Client: How does a binder grip a site that mixes aromatic rings, which favor burial, with charged side chains and loop backbone, which need polar partners? My target is a NusB/RsmB/TIM44 domain-containing protein from Gammaproteobacteria.

Its sequence is: MKNLSKFKDKVNARNLLVQAMYEFSFGHNSAQEIEKSFIKNFTKTKVDYIFFKNIFRYLTKSYAQLKENIYESAEFELFGIKTIEIMEENIMLIALAESKFEETPKTIIIDESVRLAKKFGGDNSYKFVNASLEKILESYK

My starting minibinder, 82 residues long, is: MSREEALKRAQRIAFQAMGFPLEGQDEKMRRALEELRAAMEELGLLTPEARALFERARTSPDSQEKWHALRELQEIISRASR

Predicted complex (target, then binder):
């Protein structure tokens, strides 16, 4: 990581990605419309917009495949669940997209996903996200 | 404006507003809440539940609690548009 301010710019970008993916998951607006709106309306926070755009575009292009990967490997049985909550799903989708598109170390991707799950998810979402991503990302980088 | 168009507009206001608590955009947040409340009232969606969520979004000292309140308001709108 080059310096602390650039790390924070990506942290802010990941927060924005959660919100953009939430809107995308409802299927009402195109990825292009959502991206344009978020860039226009959230320019006041220091955000790595190149990082945001690259991940959002990859994620929305590969959405079906990445969802399939998550559902094949997530820790459903261990946590006694049958479906993934929308925030948990979106956070893991962002993590997978970053792992395949960016050079971010796996440990940072998981740590950031846990932070996002604590911020946006339910009380225990971070445990499910952590365990599932450790399993899913084990074969990557 | 048709009901479908009004629902989509309310939904966009809600999605846009969800980011403001986390970015400390107090003035944008206040204005967005006014617009969203008016839109939901026109749509007949200003139930006691929605009113409580608006109060939480307006007054909570916790930006994450504000975000979750806006998310729940957005979900009320989305359910109405299905």
């Amino acid at each position: 990581m080059k310096n602390l301010s650039k790390f924070k710019d990506k942290v802010n970008a990941r927060n924005l990605l959660v919100q953009a993916m939430y809107e995308f998951s409802f299927g009402h607006n195109s990825a292009q419309e959502i991206e344009k709106s978020f860039i226009k309306n959230f320019t006041k926070t220091k955000v790595d917009y190149i990082f945001f755009k690259n991940i959002f575009r990859y994620l929305t292009k590969s959405y079906a495949q990445l969802k399939e990967n998550i559902y094949e490997s997530a820790e459903f049985e261990l946590f006694g669940i049958k479906t993934i909550e929308i925030m948990e799903e979106n956070i893991m989708l962002i993590a997978l997209a970053e792992s395949k598109f960016e050079e971010t170390p796996k440990t940072i991707i998981i740590d950031e996903s846990v932070r996002l799950a604590k911020k946006f998810g339910g009380d225990n979402s971070y445990k499910f996200v952590n365990a599932s991503l450790e399993k899913i990302l084990e074969s990557y980088k | 404006m048709s009901r479908e168009e009004a629902l989509k507009r309310a939904q966009r206001i809600a999605f846009q507003a969800m980011g403001f608590p986390l970015e400390g955009q107090d003035e944008k947040m206040r204005r967005a809440l006014e617009e969203l409340r008016a839109a939901m009232e026109e749509l007949g969606l200003l139930t006691p539940e929605a009113r409580a969520l608006f109060e939480r979004a307006r007054t909570s000292p916790d930006s994450q609690e504000k975000w979750h309140a806006l998310r729940e308001l957005q979900e009320i709108i989305s359910r109405a548009s299905r």

Consultant: We can take candidates in turn, each built on and compared with the current lead. Every structure and binding outcome here comes from computation rather than experiment.

Client: Could you help me understand how Q74→N affects recognition of the target?

Consultant: Predicted recognition improves. The starting design has no reliable pose, whereas N74, in binder helix 4, hydrogen-bonds to target Y22. The shorter side chain may position its amide better. This becomes the current lead.

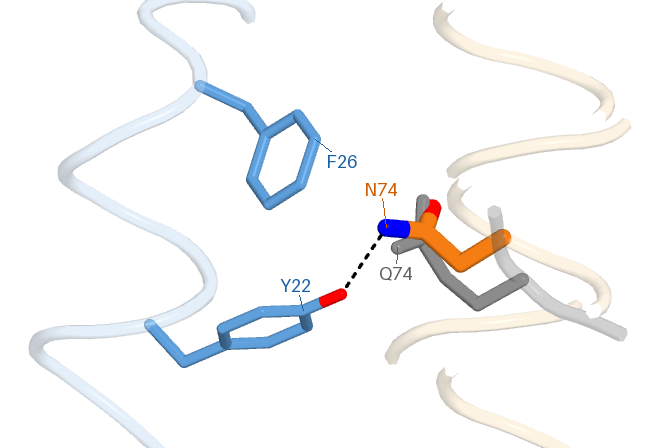
Q74→N near target Y22 and F26, with the old side chain gray, the new one orange and target residues blue. Here and below, any dashes link polar atoms that lie close in one sampled model; the text follows the consensus of the predictions, so the two can differ.

Client: Does the Q25→G variant lose affinity?

Consultant: No, predicted affinity is roughly preserved. Q25, in a binder loop, rests against target K44, which glycine only grazes, so that packing seems to contribute little. The lead keeps Q25.

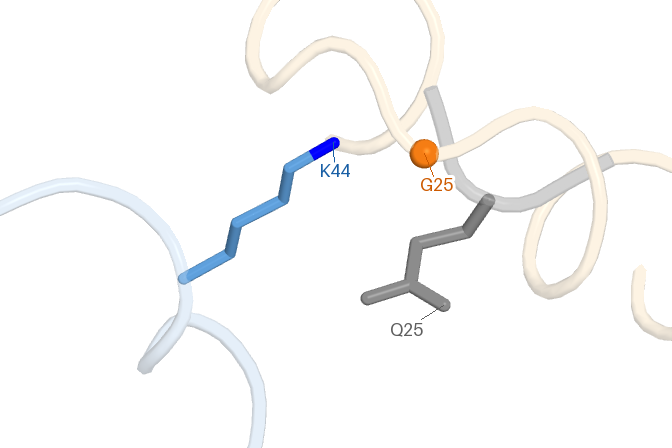
Q25→G beside target K44.

Client: Is F15→D with Q25→W going to bind worse?

Consultant: Yes, far worse in the prediction. F15, in binder helix 1, lies against target Y22, E23 and F26, and Q25 against target K44; the variant cannot be placed reliably. Aspartate may repel target E23, or tryptophan may crowd the loop.

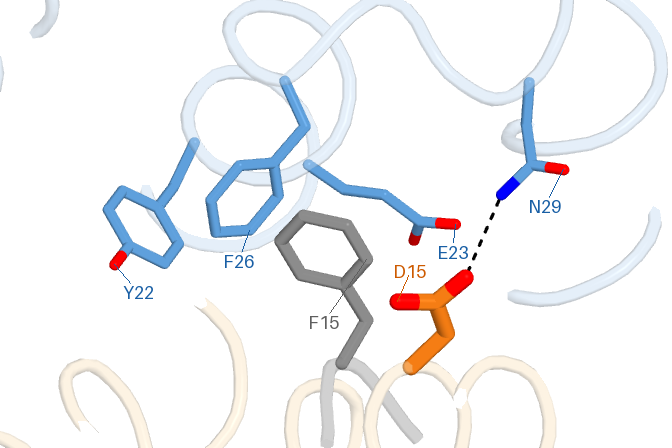
F15→D near target Y22, E23 and F26.

Client: How would binding shift with Q11→F and F15→R?

Consultant: It is expected to weaken greatly, and no convincing pose emerges. Phenylalanine cannot reproduce the hydrogen bond from Q11, in helix 1, to target H28, while arginine brings charge to F15's largely aromatic patch. Either could be responsible.

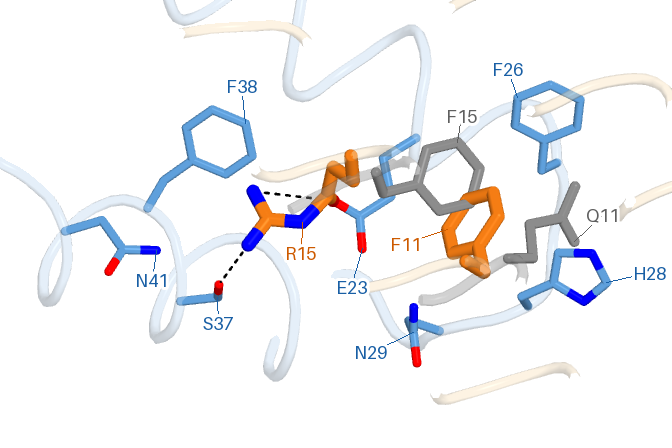
Q11→F and F15→R near target E23, F26 and H28.

Client: What is the expected affinity change for H68→K with R71→L?

Consultant: A large predicted decrease. In helix 4, H68 hydrogen-bonds to the backbone of target K119 and touches F120; R71 lies along target Y22 and M87 and forms a salt bridge with E85. Leucine cannot make that bridge, and lysine lacks histidine's ring, which may explain why the pose becomes uncertain.

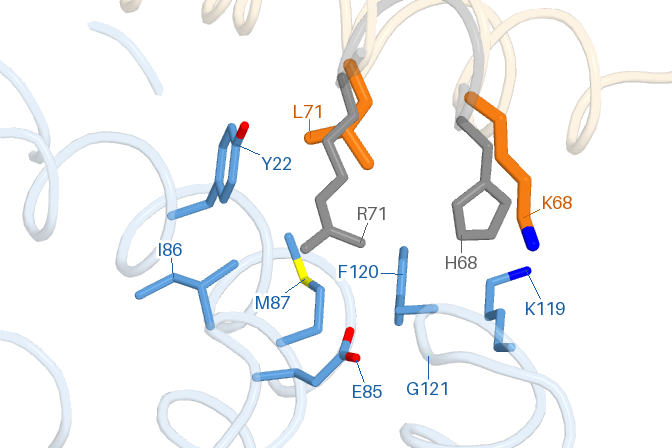
H68→K and R71→L near target Y22, E85, K119 and F120.

Client: Is binding worse or better with L22→V and E75→Q?

Consultant: Worse, as modelled. Binder L22, in helix 1, meets target F120, and E75, in helix 4, hydrogen-bonds to target Y22. Valine has less reach and glutamine is a weaker acceptor, but without a dependable pose these explanations are tentative.

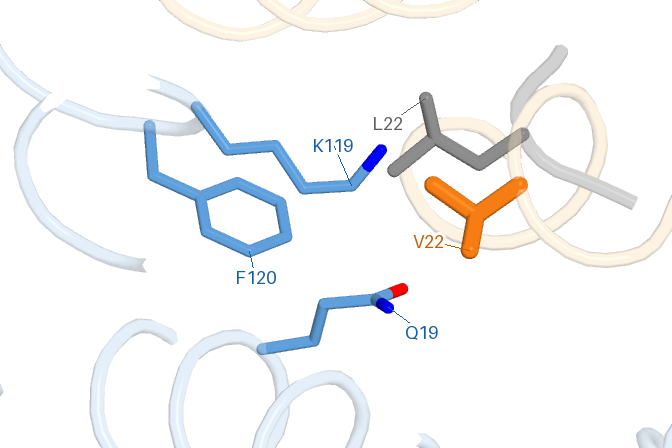
L22→V near target Q19, K119 and F120.

Client: What do L22→F and W67→L do to recognition?

Consultant: Predicted recognition suffers, and the binder sits differently. In the lead, L22 touches target F120, and W67, in helix 4, covers target M87 and F120. Now F22 meets target H28 and L67 meets target E23, suggesting that the original fit needs shape as well as hydrophobicity.

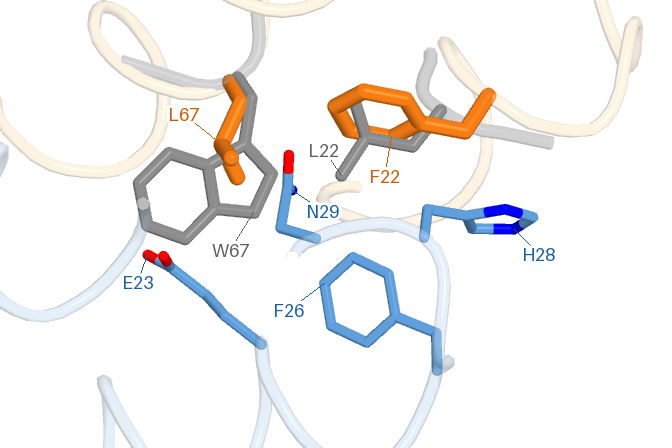
L22→F and W67→L near target E23, F26 and H28, with the old binder laid onto the new pose.

Client: Does Q11→E with L22→K lose affinity?

Consultant: Yes, computed affinity falls, and the placement is unclear. Glutamate changes the hydrogen-bonding partner of target H28, while lysine puts charge where leucine meets target F120. Either might be unfavorable.

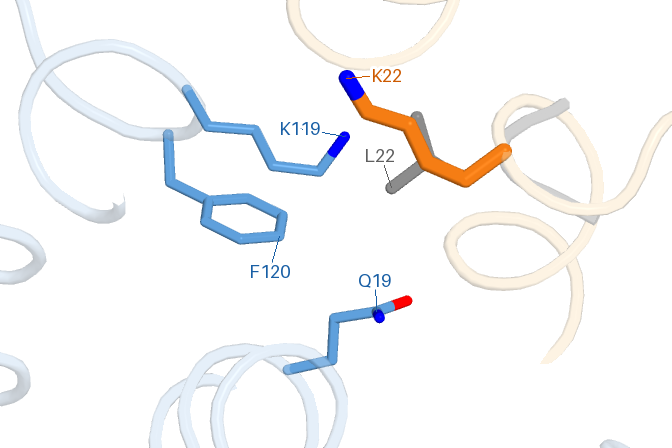
L22→K near target Q19, K119 and F120, with the variant laid onto the earlier design's pose.

Client: Is F15→I going to bind worse?

Consultant: No, about equally, by prediction. Isoleucine still contacts target Y22, E23 and F26, so a ring seems unnecessary. Binder K8, R12 and Q16 gain contacts with target H28, E23 and S37 respectively, while H68 loses target F120. The lead keeps F15.

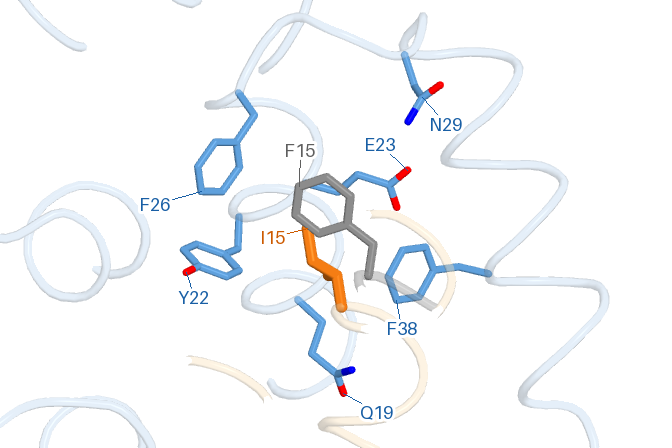
F15→I near target Y22, E23 and F26.

Client: How would binding shift if the binder took on E23→F and R71→W?

Consultant: It is predicted to weaken. Binder E23, ending helix 1, contacts target F42 and K44 and hydrogen-bonds to the T43 and K44 backbone. Phenylalanine trades this for packing against target N12, L16, F42 and T45. W71 touches and hydrogen-bonds to target Y22 but gives up M87 and E85. The new contacts apparently fail to repay the losses.

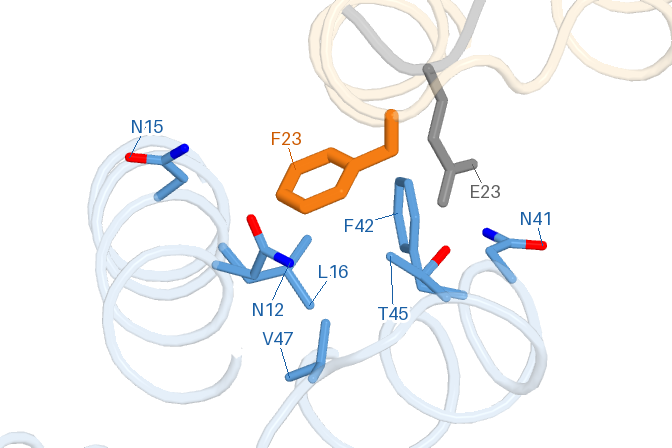
E23→F near target N12, L16, F42 and T45.

Client: What affinity change is expected for F20→Y with R71→L?

Consultant: A large computed decrease, with no trustworthy pose. F20, in helix 1, leans on target F42, and tyrosine adds a hydroxyl there. Leucine removes R71's charge and reach toward target E85, a plausible cause that this pair cannot isolate.

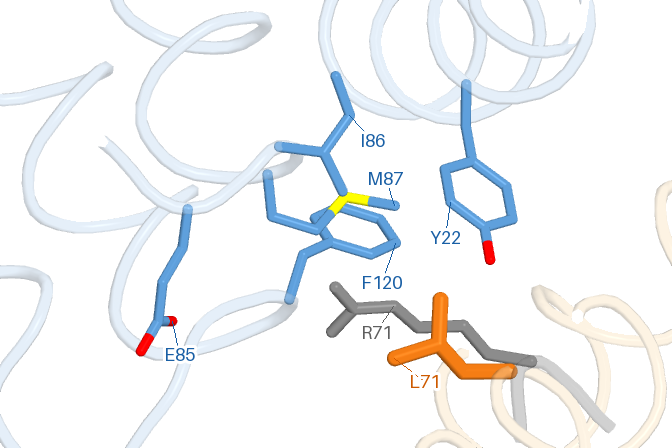
R71→L near target Y22, E85 and M87.

Client: Is binding worse or better with W67→M and R71→Y?

Consultant: Far worse in the model, with the placement unresolved. Both original residues contact target M87. Methionine lacks tryptophan's broad face and tyrosine lacks arginine's charge, so helix 4 may lose its footing.

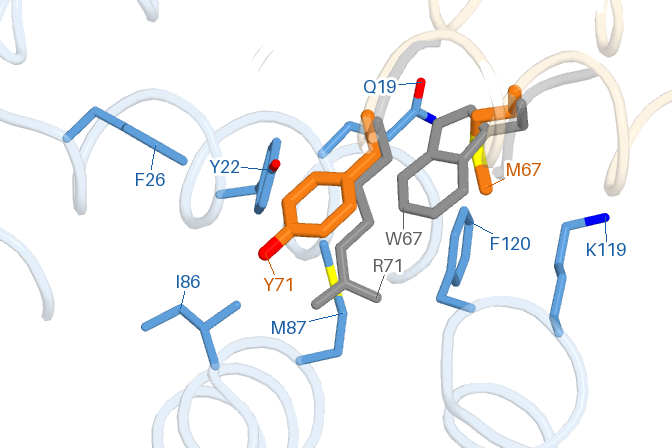
W67→M and R71→Y near target Y22, M87 and F120, with the variant laid onto the earlier design's pose.

Client: Could you explain the effect of H68→Q and R71→W on recognition?

Consultant: Predicted recognition suffers badly, and no clear pose remains. Glutamine could still hydrogen-bond, but offers no ring to target F120. Tryptophan is bulky and cannot form a salt bridge with target E85. Both may contribute.

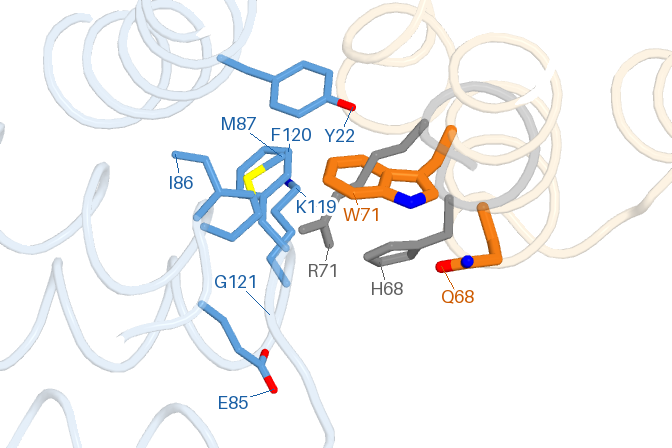
H68→Q and R71→W near target Y22, E85, K119 and F120.

Client: Does F20→Y with E23→D lose affinity?

Consultant: No, predicted affinity rises greatly. Binder D23 keeps glutamate's contacts and adds hydrogen bonds to the backbone and side chain of target T45. Y20 leaves target F42 and only brushes N41. Elsewhere, Q25 hydrogen-bonds to target T43 and W67 reaches target Q19. The shorter carboxylate may fit the target's loop better, though neither replacement is tested alone. Both enter the current lead.

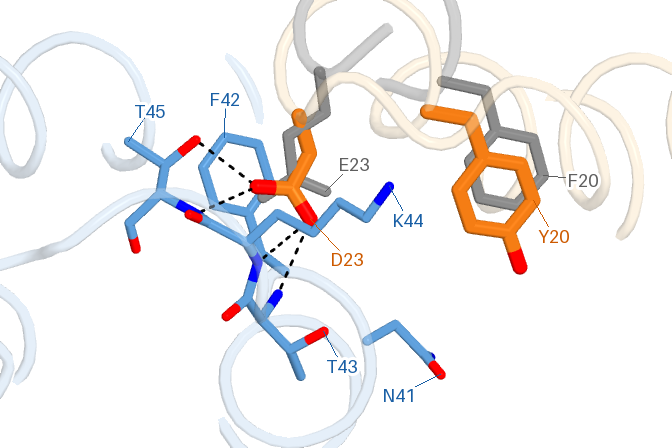
F20→Y and E23→D near target N41, F42, T43, K44 and T45.

Client: Is Q16→K with Q64→D going to bind worse?

Consultant: No, better, as predicted. In helix 4, Q64's hydrogen bonds to target K119 give way to a salt bridge from D64, with packing retained. Position 16, in helix 1, only skims the target with either residue. Y20 gains target F42 and L22 gains target K119, while Q25 loses its bond to target T43. Charge pairing plausibly helps, but the credit cannot be divided. Both replacements carry forward.

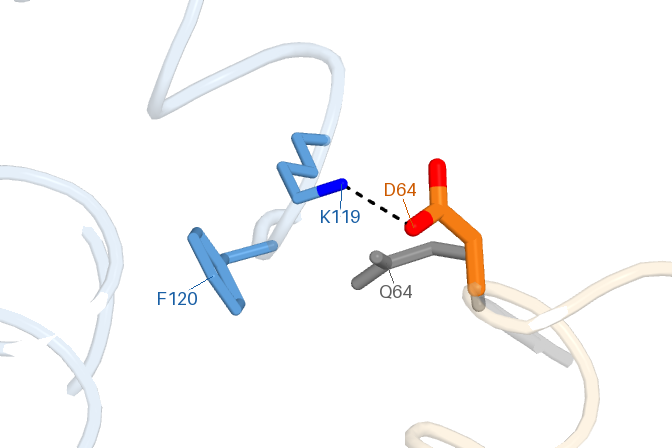
Q64→D near target K119 and F120.

Client: How would binding shift with L22→Q?

Consultant: It is expected to weaken sharply. Binder L22 nestles against target K119 and F120, its backbone hydrogen-bonded to target T45. Glutamine touches target Q19, F42 and F120 and hydrogen-bonds to K119, but the T45 bond disappears, as does Y20's packing against target F42. Burying an amide here probably costs more than it returns.

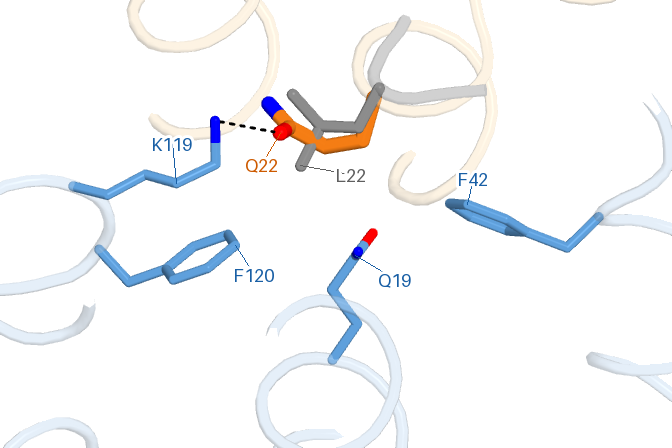
L22→Q near target Q19, F42, K119 and F120.

Client: What is the expected affinity change for K16→E with M18→F?

Consultant: A predicted decrease. K16 grazes target N41 and F42, while E16 makes no lasting contact. In helix 1, F18 meets target Y22 as methionine does, but F15 loses target Y22 and Y20 loses target F42. Q25 regains its bond to target T43. The ring may displace its neighbor, or the charge reversal may matter; the contacts don't settle it.

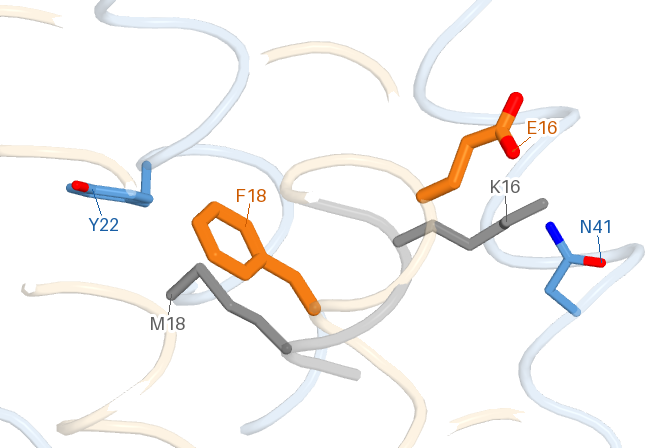
K16→E and M18→F near target Y22 and N41.

Client: Which design comes out best overall?

Consultant: The one carrying Q16→K, F20→Y, E23→D, Q64→D and Q74→N. It has a confidently modelled interface and is predicted to bind far better than the start.

Its sequence is: MSREEALKRAQRIAFKAMGYPLDGQDEKMRRALEELRAAMEELGLLTPEARALFERARTSPDSDEKWHALRELNEIISRASR

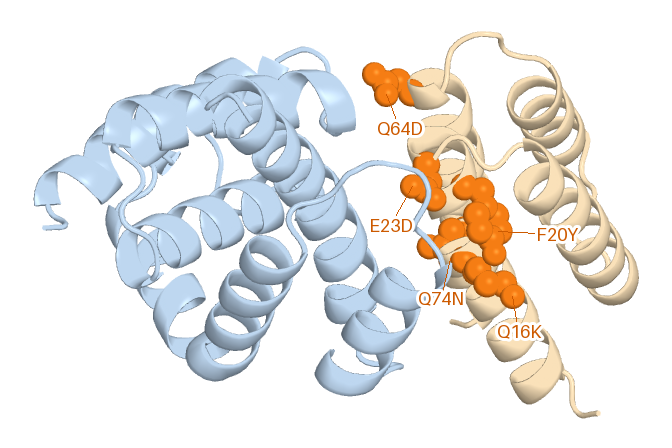
The whole final complex, with the target pale blue, the binder pale orange and side chains that differ from the start as orange spheres.

Client: What does this target want from a binder?

Consultant: The predictions favor hydrophobic packing bordered by short polar side chains. In binder helix 1, that means phenylalanine or isoleucine at 15 and methionine at 18 against target Y22, and leucine at 22 against target F120. Glutamine at 11 bonds to target H28, and aspartate at 23, favored together with tyrosine at 20, engages the target's T43 to T45 loop.

In helix 4, they favor aspartate at 64 beside target K119, tryptophan at 67 and histidine at 68 against target F120, and arginine at 71 and asparagine at 74 at target Y22. R71's salt bridge is absent from the final interface, so its packing may matter more than its charge.

They argue against glutamine at binder position 22 and, less firmly because the evidence comes from paired replacements, against charge at 15 or 22 and against replacing W67, H68 or R71.